# A nanobody meets a colicin immunity protein

The target is a colicin immunity protein from Neisseriaceae, possibly a single domain of it.

Target sequence: MTRTELIRLGERILAAEDDEALLEDLMAQFDRHVPHPEGSSLFFYPAGWNARSGSLADYAPTAEEVVDACLAYRPVCL

Starting nanobody, numbered sequentially along the chain: QVQLVESGGGLVQPGGSLRLSCAASGFTIFKHVIAWFRQAPGKEREGVSWLAMIGDLTTYVDSVKDRFTISRHNANNTVYLQMNMLKPEDTAIYYCAAIYIYGYTSDAEDWDYWGQGTQVTVSS

A model of the two together, with the target as the first chain:
């Protein structure tokens, strides 16, 4: 899947308001094509977020920003 | 009218199981974080488990991890807490609460909706 195709898919994910079944299908499709382990959750939550550890104040990424973060993912060696 | 209603509480022996339900009406919980909180007599209310509805992201406190499971039912606007291997220290009033994901905070005082609570009693 190209970067442009992933951005278009991300725009559909962000626009899938009250259609839960569609959103779940689109998120699964996105996740199959990116190396980032959090994948499509990044459209809604920052990297590393969970409900106990953070807030979501002002988190509103564009589809392009999420796609670029997913494609640029590199594991950190310790 | 916006409402959360808990059900499924009761009396159970140690090692037993209960399933709590949280049914939302007057709004859809699709864009929310749903959580179960509990308050034992003489103690502060504490969070127990959380479900971010989009992406089904779950989190638990350590004391209930691997014993409690938060889940949702597809069509019913309902969240469940399956409680297994119950202990006397799990005795509390359990509350369901919800907050919209946009502007989310983990501070329970800021959460938008609260149920009335359901009693869970684990007697030895």
């Amino acid at each position: 899947m190209t970067r442009t195709e992933l951005i278009r898919l991300g725009e559909r994910i962000l626009a899938a308001e009250d259609d839960e079944a569609l959103l779940e299908d689109l998120m699964a499709q996105f996740d199959r094509h990116v190396p980032h382990p959090e994948g499509s959750s990044l459209f809604f939550y920052p990297a590393g977020w969970n409900a106990r550890s953070g807030s979501l104040a002002d988190y509103a990424p564009t589809a392009e920003e999420v796609v670029d973060a997913c494609l640029a993912y590199r594991p950190v060696c310790l | 009218q916006v409402q959360l209603v808990e059900s499924g509480g009761g009396l159970v022996q140690p090692g037993g199981s209960l399933r709590l339900s949280c049914a939302a009406s007057g709004f859809t919980i699709f864009k929310h974080v749903i959580a179960w909180f509990r308050q034992a007599p003489g103690k502060e209310r504490e969070g127990v488990s959380w479900l971010a509805m989009i992406g089904d992201l779950t989190t638990y406190v350590d004391s209930v991890k691997d014993r409690f499971t938060i889940s949702r039912h597809n069509a019913n606007n309902t969240v469940y807490l399956q409680m297994n291997m119950l202990k006397p220290e799990d005795t509390a009033i359990y509350y369901c609460a919800a907050i919209y994901i946009y502007g989310y905070t983990s501070d329970a005082e800021d959460w938008d909706y609260w149920g009335q609570g359901t009693q869970v009693t684990v007697s030895s």

All structures and binding outcomes here are computed, and none has been measured.

## CDR2 and the loops on either side

The first candidate pairs A52W with I54E in CDR2. The binder's Ala52 rests against the target's Tyr45 and Trp49, while its Ile54 touches the target's Leu23, Met27 and Phe44 and hydrogen-bonds through its backbone to Tyr45. Would these swaps leave binding unaffected?

Prediction: No, binding drops sharply, and no reliable pose emerges. Tryptophan may be too bulky, or glutamate ill suited to a greasy patch, or both.

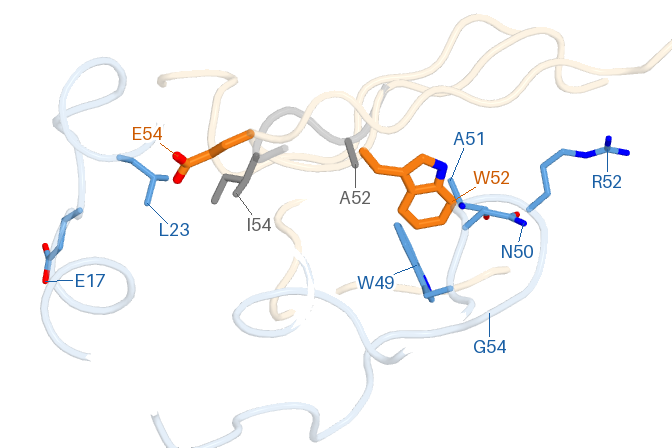
I54E and A52W overlaid on the earlier pose near the target's Leu23 and Trp49, with old side chains gray, new ones orange and target residues blue. These views use one predicted model apiece and draw its polar contacts as dashes; only those that persist from model to model count as bonds in the text.

Now take L57E with I101L. Leu57 in CDR2 lies against the target's Tyr45 and Trp49, and Ile101 in CDR3 grazes its Phe44, Tyr45 and Leu56. What does this pair do to affinity?

Prediction: It leaves affinity about the same, so neither swap is kept. Glu57 meets the target's Tyr45 and Asn50, while Leu101 reaches Tyr45, Trp49 and Leu56, perhaps making up for the contact with Trp49 that position 57 gives up.

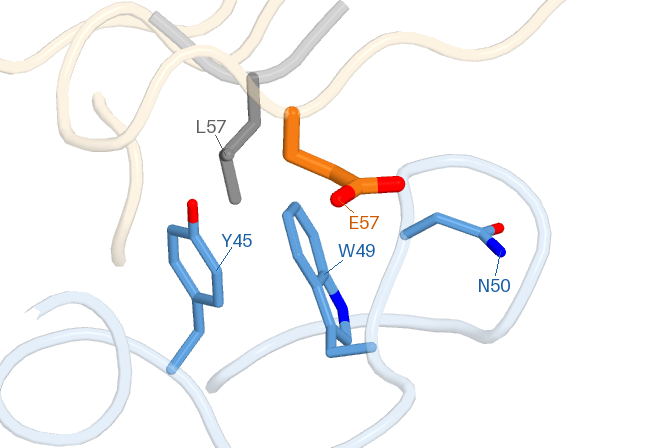
L57E beside the target's Tyr45, Trp49 and Asn50.

F30N replaces a CDR1 ring touching the target's Glu17, Glu20 and Leu23, and I101V shortens that lightly engaged CDR3 isoleucine. Do they make the binder stickier?

Prediction: No, less sticky. Asn30 hydrogen-bonds to the backbone of the target's Glu17 and still touches Glu20, but leaves Leu23. Val101 meets the target's Tyr45, and the binder's Arg72 loses its salt bridge to the target's Glu24. Reduced nonpolar surface may be the cost.

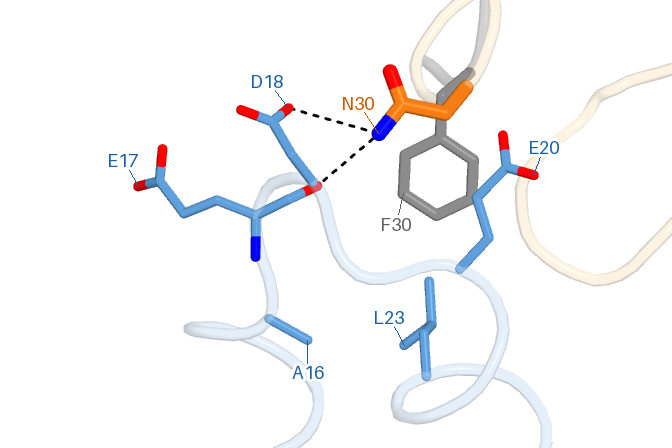
F30N near the target's Glu17, Glu20 and Leu23.

Consider Y102L with Y104G in CDR3. Tyr102 only brushes the target's Phe44. Tyr104 sits among the target's Trp49, Ala51, Gly54 and Leu56, hydrogen-bonding to the backbones of Ala51 and Leu56. Is binding stronger or weaker?

Prediction: Weaker. Both new residues make only glancing contacts. Glycine has no side chain to fill the space the ring occupied, a likely cause, though the swaps are not separated.

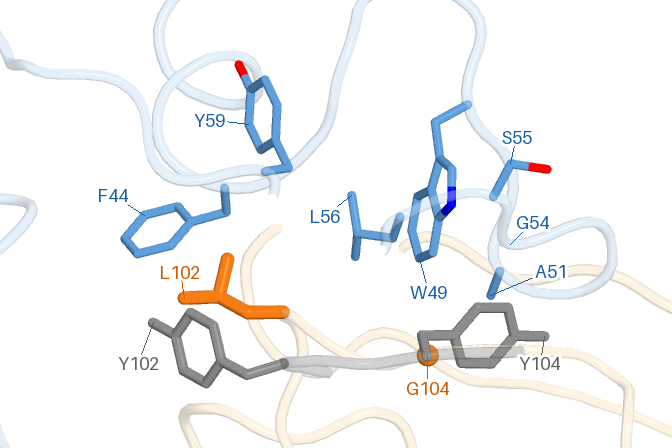
Y104G and Y102L near the target's Phe44, Trp49, Ala51 and Leu56.

Back in CDR2, A52V enlarges the alanine against the target's Tyr45 and Trp49, and I54V trims the isoleucine against its Leu23, Met27 and Phe44. Should they go into an affinity-maturation round?

Prediction: Yes, they seem to boost binding, and this becomes the best design so far. Val52 keeps both aromatic partners, while Val54 rests on the target's Phe44. The binder's Phe30 gains the target's Glu24, and its Lys31 reaches the target's Leu23 and Ala16 backbone. Together the valines may let CDR1 settle more snugly.

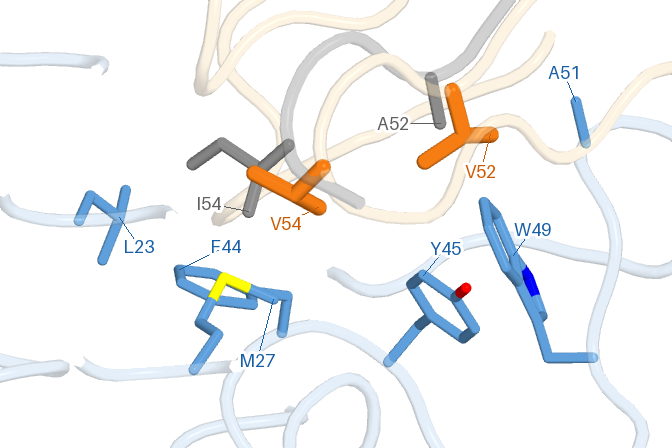
I54V and A52V near the target's Phe44, Tyr45 and Trp49.

## Phe30, Tyr104 and their surroundings

The binder's Phe30 now lies along the target's Glu20, Leu23, Glu24 and Met27. Would F30R make the binder better?

Prediction: Probably not; it looks unchanged and is set aside. Arg30 keeps the target's Glu20 and Leu23. Its long stem may partly stand in for the ring here, but it forms no salt bridge with the nearby acids.

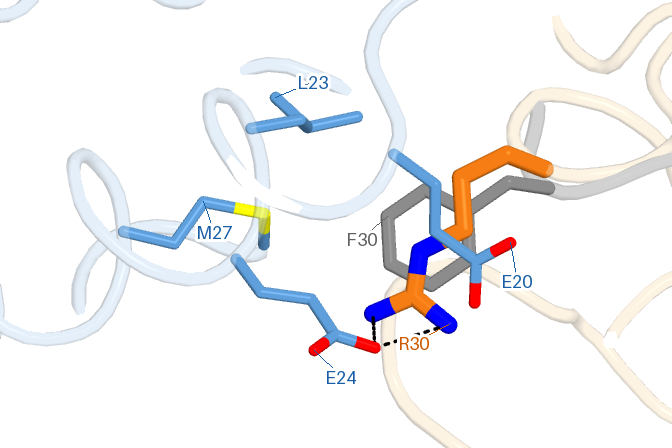
F30R beside the target's Glu20, Leu23, Glu24 and Met27.

Y104F removes the hydroxyl from the tyrosine nestled against the target's Trp49, Ala51 and Leu56. Is it true that binding would be unaffected?

Prediction: Yes, essentially, and tyrosine stays. The hydrogen bond to the target's Ala51 goes, but the ring's contacts and the backbone bonds to Ser55 and Leu56 survive. The binder's Asp62 also gains a salt bridge to the target's Arg52. The hydroxyl appears dispensable.

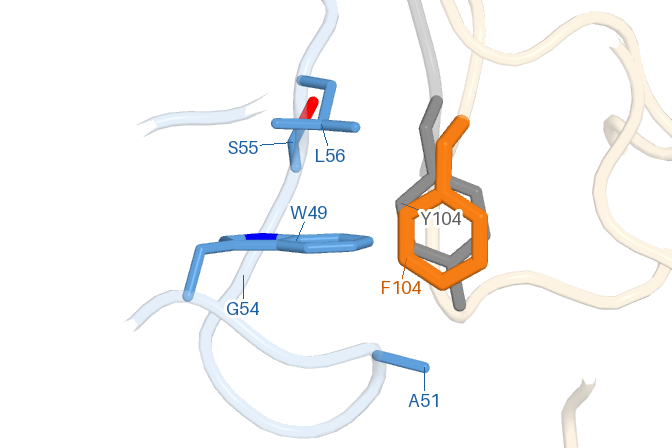
Y104F among the target's Trp49, Ala51 and Leu56.

Next come G55D in CDR2 and S106L in CDR3. The binder's Gly55 scarcely reaches the target's Tyr45, and its Ser106 scarcely reaches the target's Ala51. A basic question: what happens to affinity?

Prediction: It rises, and both swaps join the best design so far. Asp55 touches and hydrogen-bonds to the target's Tyr45, while Leu106 lies against the target's Arg52 and Gly54. Engaging two nearly idle positions apparently outweighs small losses at the binder's Val52 and Ile101.

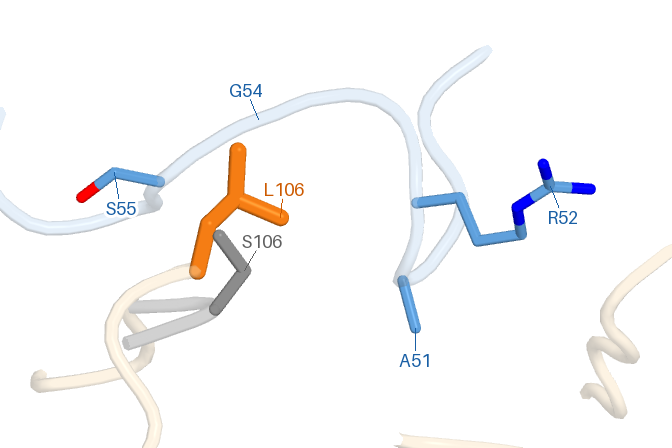
S106L near the target's Ala51, Arg52 and Gly54.

In this updated design, Phe30 touches the target's Glu20, Leu23 and Glu24. Does F30R make this binder stickier?

Prediction: No, far less sticky. Arg30 again keeps the target's Glu20 and Leu23, but the binder's Lys31 loses the target's Leu23 and Ile13 backbone, and its Leu106 loses the target's Gly54. The interface seems to loosen, though the contacts do not fully explain why a previously neutral swap now costs so much.

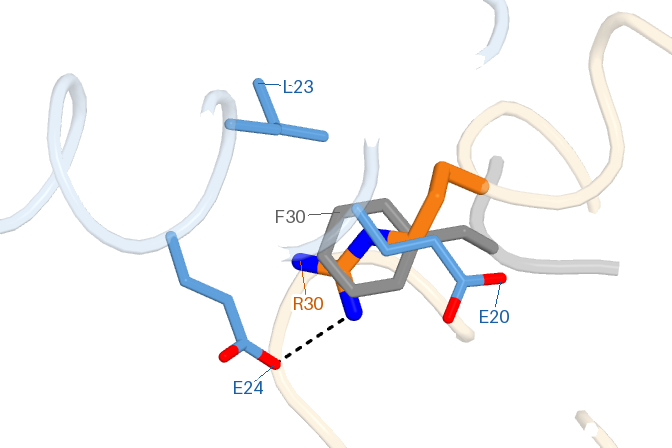
F30R beside the target's Glu20, Leu23 and Glu24.

I29S changes a CDR1 residue with no lasting contact with the target. Which word fits its binding, stronger or weaker?

Prediction: Stronger, and Ser29 enters the best design so far. It touches and hydrogen-bonds to the target's Glu17, and the binder's Val54 gains the target's Leu23. A small hydroxyl suits a carboxylate partner. The loop also seems to reseat, since Phe30 now lies along the target's Glu17 to Glu20.

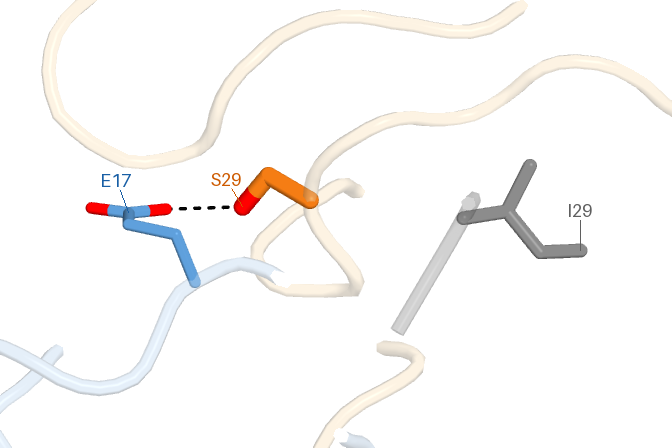
I29S beside the target's Glu17, with the old binder overlaid on the new pose.

Take F30K with Y104M. Phe30 shares a backbone hydrogen bond with the target's Glu17 and touches Asp18, Asp19 and Glu20, while Tyr104 holds its place by the target's Trp49, Ala51 and Leu56. Do these swaps belong in a maturation round?

Prediction: No, they seem to undermine binding. Met104 preserves most of the tyrosine's contacts, but Lys30 retains only the target's Glu20, to which the binder's Arg72 loses its salt bridge. Flexible chains may fit less well than rings, even when their charge complements the target.

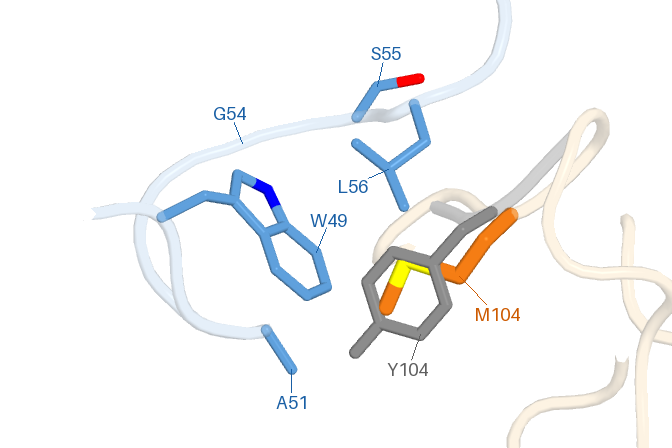
Y104M among the target's Trp49, Ala51 and Leu56.

## Around the target's Phe44

The binder's Tyr102 now rests on the target's Phe44 and hydrogen-bonds to the backbone of Phe43. Would Y102F improve the binder?

Prediction: Probably not; it looks much worse. Phe102 loses that bond and only skims the target's Phe44, and the binder's Val54 and Thr59 shed contacts too. This hydroxyl seems to hold its ring in place, so two tyrosines in one loop can serve quite different purposes.

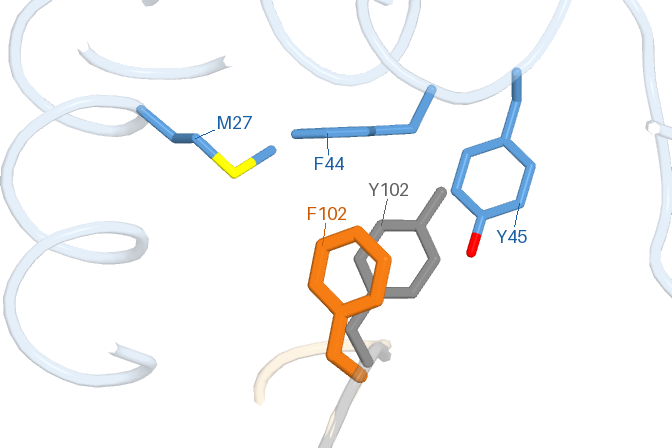
Y102F near the target's Met27, Phe44 and Tyr45, with the old binder overlaid on the new pose.

V54T and I101T each introduce a hydroxyl. Val54 touches the target's Leu23, Met27 and Phe44, and Ile101 touches its Phe44 and Leu56. Would binding be left as it is?

Prediction: No, it falls steeply, with no dependable pose. Threonine resembles valine in shape, so the likely trouble is burying polar groups against nonpolar neighbours, at either position or both.

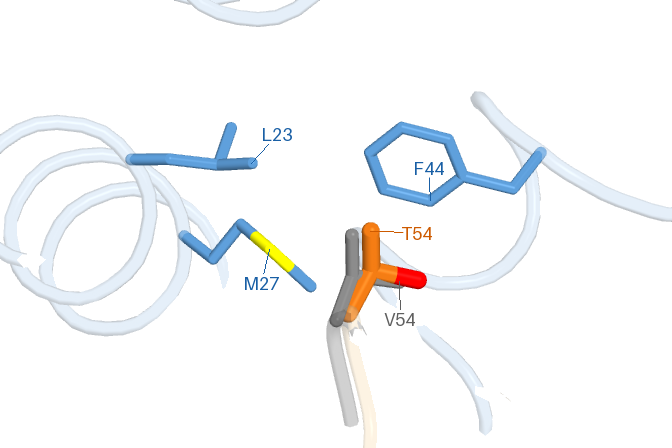
V54T overlaid on the earlier pose near the target's Leu23, Met27 and Phe44.

## The acidic stretch and the aromatic loops

F30N replaces the ring along the target's Glu17 to Glu20, and L106D replaces the leucine against its Arg52 and Gly54. What does this do to affinity?

Prediction: It reduces it. Asn30 keeps only the target's Glu20, and Asp106 merely grazes Ala51, forming no salt bridge with Arg52. The binder's Tyr100 also loses a hydrogen bond to the target's Glu17. Both shorter, polar side chains probably cover too little surface.

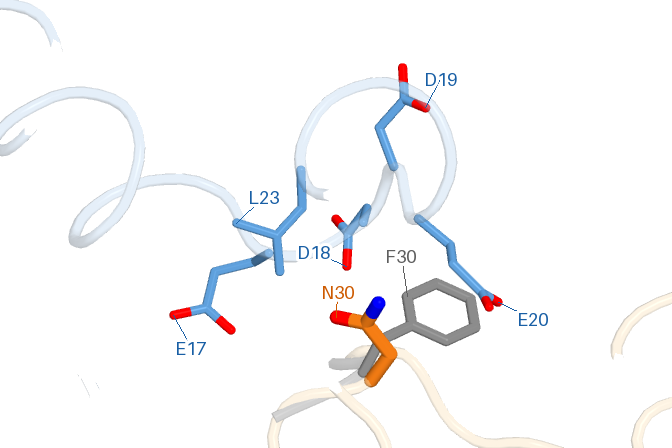
F30N near the target's Glu17, Asp18, Asp19 and Glu20.

Now try S29Y with Y104I. Ser29 hydrogen-bonds to the target's Glu17, and Tyr104 fits against its Trp49, Ala51 and Leu56. Is the binder any stickier?

Prediction: No, much less sticky, and the model finds no convincing pose. Tyrosine may crowd the serine's spot, and branched isoleucine may be a poor substitute for a flat ring.

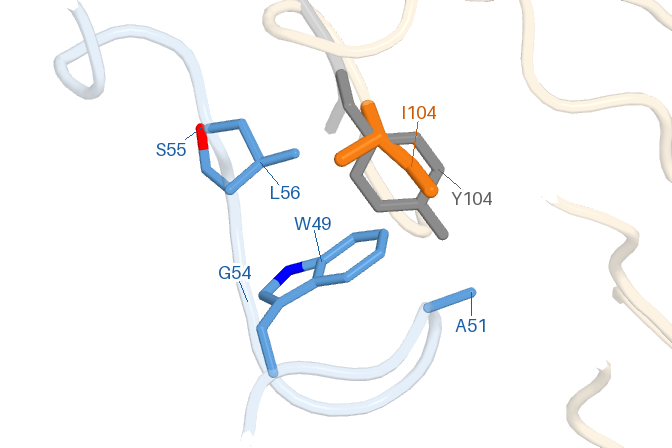
Y104I overlaid on the earlier pose near the target's Trp49, Ala51 and Leu56.

F30R with Y104L exchanges both the ring on the target's acidic stretch and the ring beside its Trp49. Stronger or weaker?

Prediction: Far weaker, with no trustworthy pose. F30R alone was already costly in one earlier design, so the leucine's share of this loss is unknown.

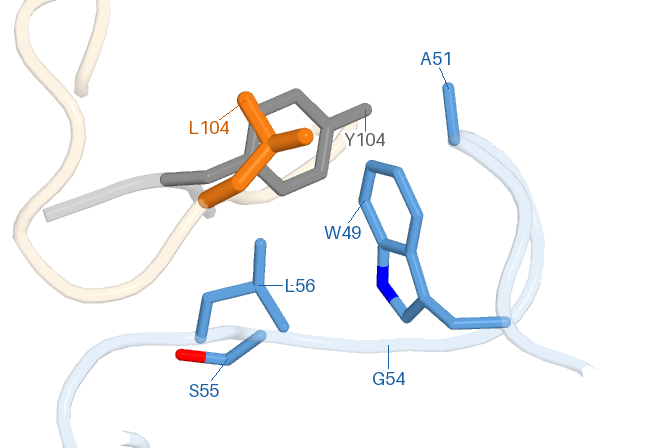
Y104L overlaid on the earlier pose near the target's Trp49, Ala51 and Leu56.

D55S changes the aspartate hydrogen-bonded to the target's Tyr45, and T105S changes a CDR3 threonine that just brushes the target's Ser55. Are they worth taking into maturation?

Prediction: They are optional; binding seems unaffected, and they are left out. The binder's new Ser55 still touches and hydrogen-bonds to the target's Tyr45, and its Ser105 remains marginal. Position 55 apparently does not need a charge.

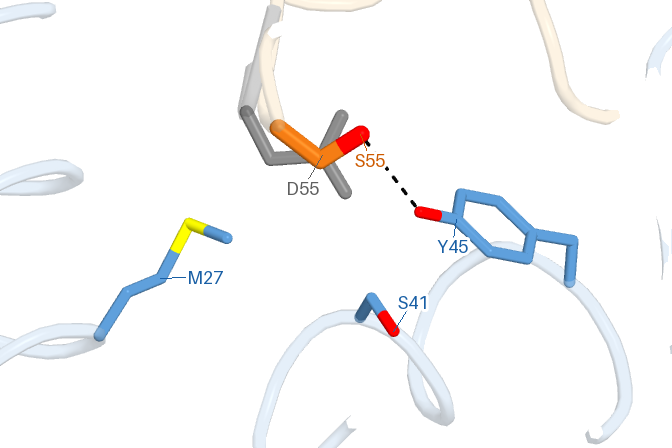
D55S near the target's Met27, Ser41 and Tyr45.

Consider K31Y with L106V. Lys31 in CDR1 hydrogen-bonds to the backbones of the target's Ile13, Leu14 and Ala16, forms a salt bridge with Glu17 and touches Leu23 and Phe44. Leu106 rests on the target's Arg52 and Gly54. Would these swaps make a better binder?

Prediction: Probably not; it looks far worse, and no pose is credible. Tyrosine cannot reproduce an ammonium group's bonds to several backbone oxygens, a plausible cause, though valine's shorter reach may contribute.

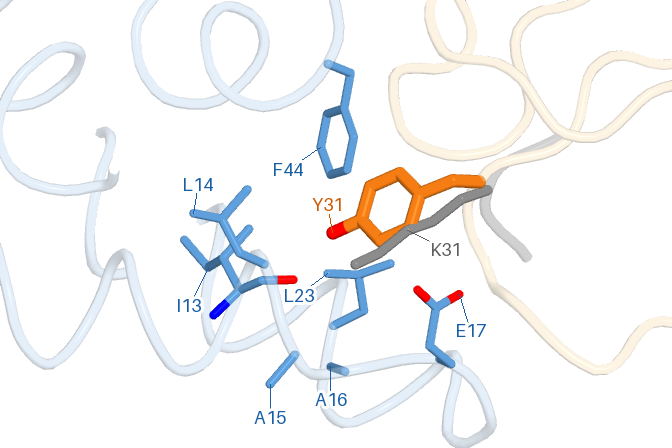
K31Y overlaid on the earlier pose near the target's Ile13, Leu14, Ala16 and Glu17.

Y102L replaces the tyrosine bonded to the target's Phe43 backbone, and L106N replaces the leucine on its Arg52 and Gly54. Is it true that binding would not change?

Prediction: No, it drops. Leu102 touches the target's Phe44 but cannot bond to Phe43, and Asn106 trades packing for a hydrogen bond to the target's Arg52 backbone. The binder's Lys31 also loses its salt bridge. The new bond apparently fails to repay these losses.

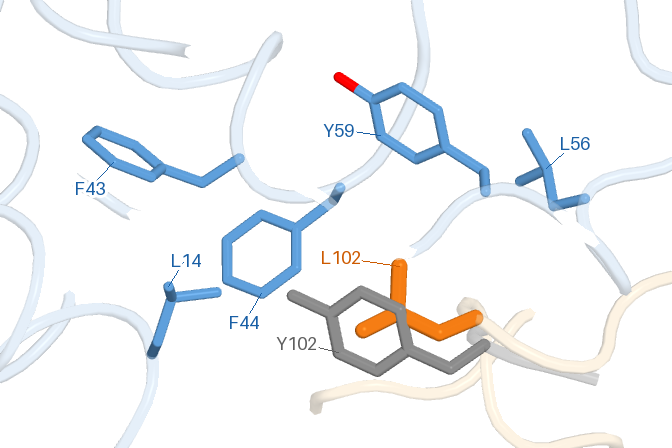
Y102L near the target's Phe43, Phe44 and Leu56.

## The interface as a whole

The best design overall carries I29S, A52V, I54V, G55D and S106L. It is predicted to bind far better than the start, with a confidently modelled interface.

Final sequence: QVQLVESGGGLVQPGGSLRLSCAASGFTSFKHVIAWFRQAPGKEREGVSWLVMVDDLTTYVDSVKDRFTISRHNANNTVYLQMNMLKPEDTAIYYCAAIYIYGYTLDAEDWDYWGQGTQVTVSS

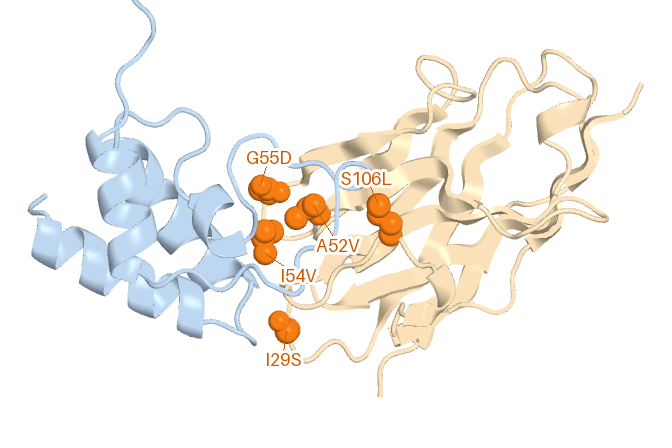
The final complex, with the target pale blue, the binder pale orange and side chains that differ from the start as orange spheres.

What does this target want? Along its acidic stretch, the predictions favor a small hydrogen-bonding residue at binder position 29, phenylalanine at 30 and lysine at 31. Against the target's Leu23, Met27, Phe44 and Trp49, they favor modest nonpolar side chains: valines at binder positions 52 and 54, and isoleucine or perhaps leucine at 101. Aspartate or serine at 55 can bond to the target's Tyr45.

In CDR3, the predictions favor tyrosine with its hydroxyl at 102, either tyrosine or phenylalanine at 104, and leucine at 106. In the model, binder residues 59 to 62 also grip the target around Arg52, and the binder's Arg72 pairs with the target's Glu20.

The predictions argue against losing the hydroxyl at 102 or placing a positive charge at 30 simply because the target is acidic. More tentatively, since these swaps came in pairs, they discourage bulk at 29 and 52, polar groups at 54, 101 and 106, replacing Lys31, and giving up the ring at 104.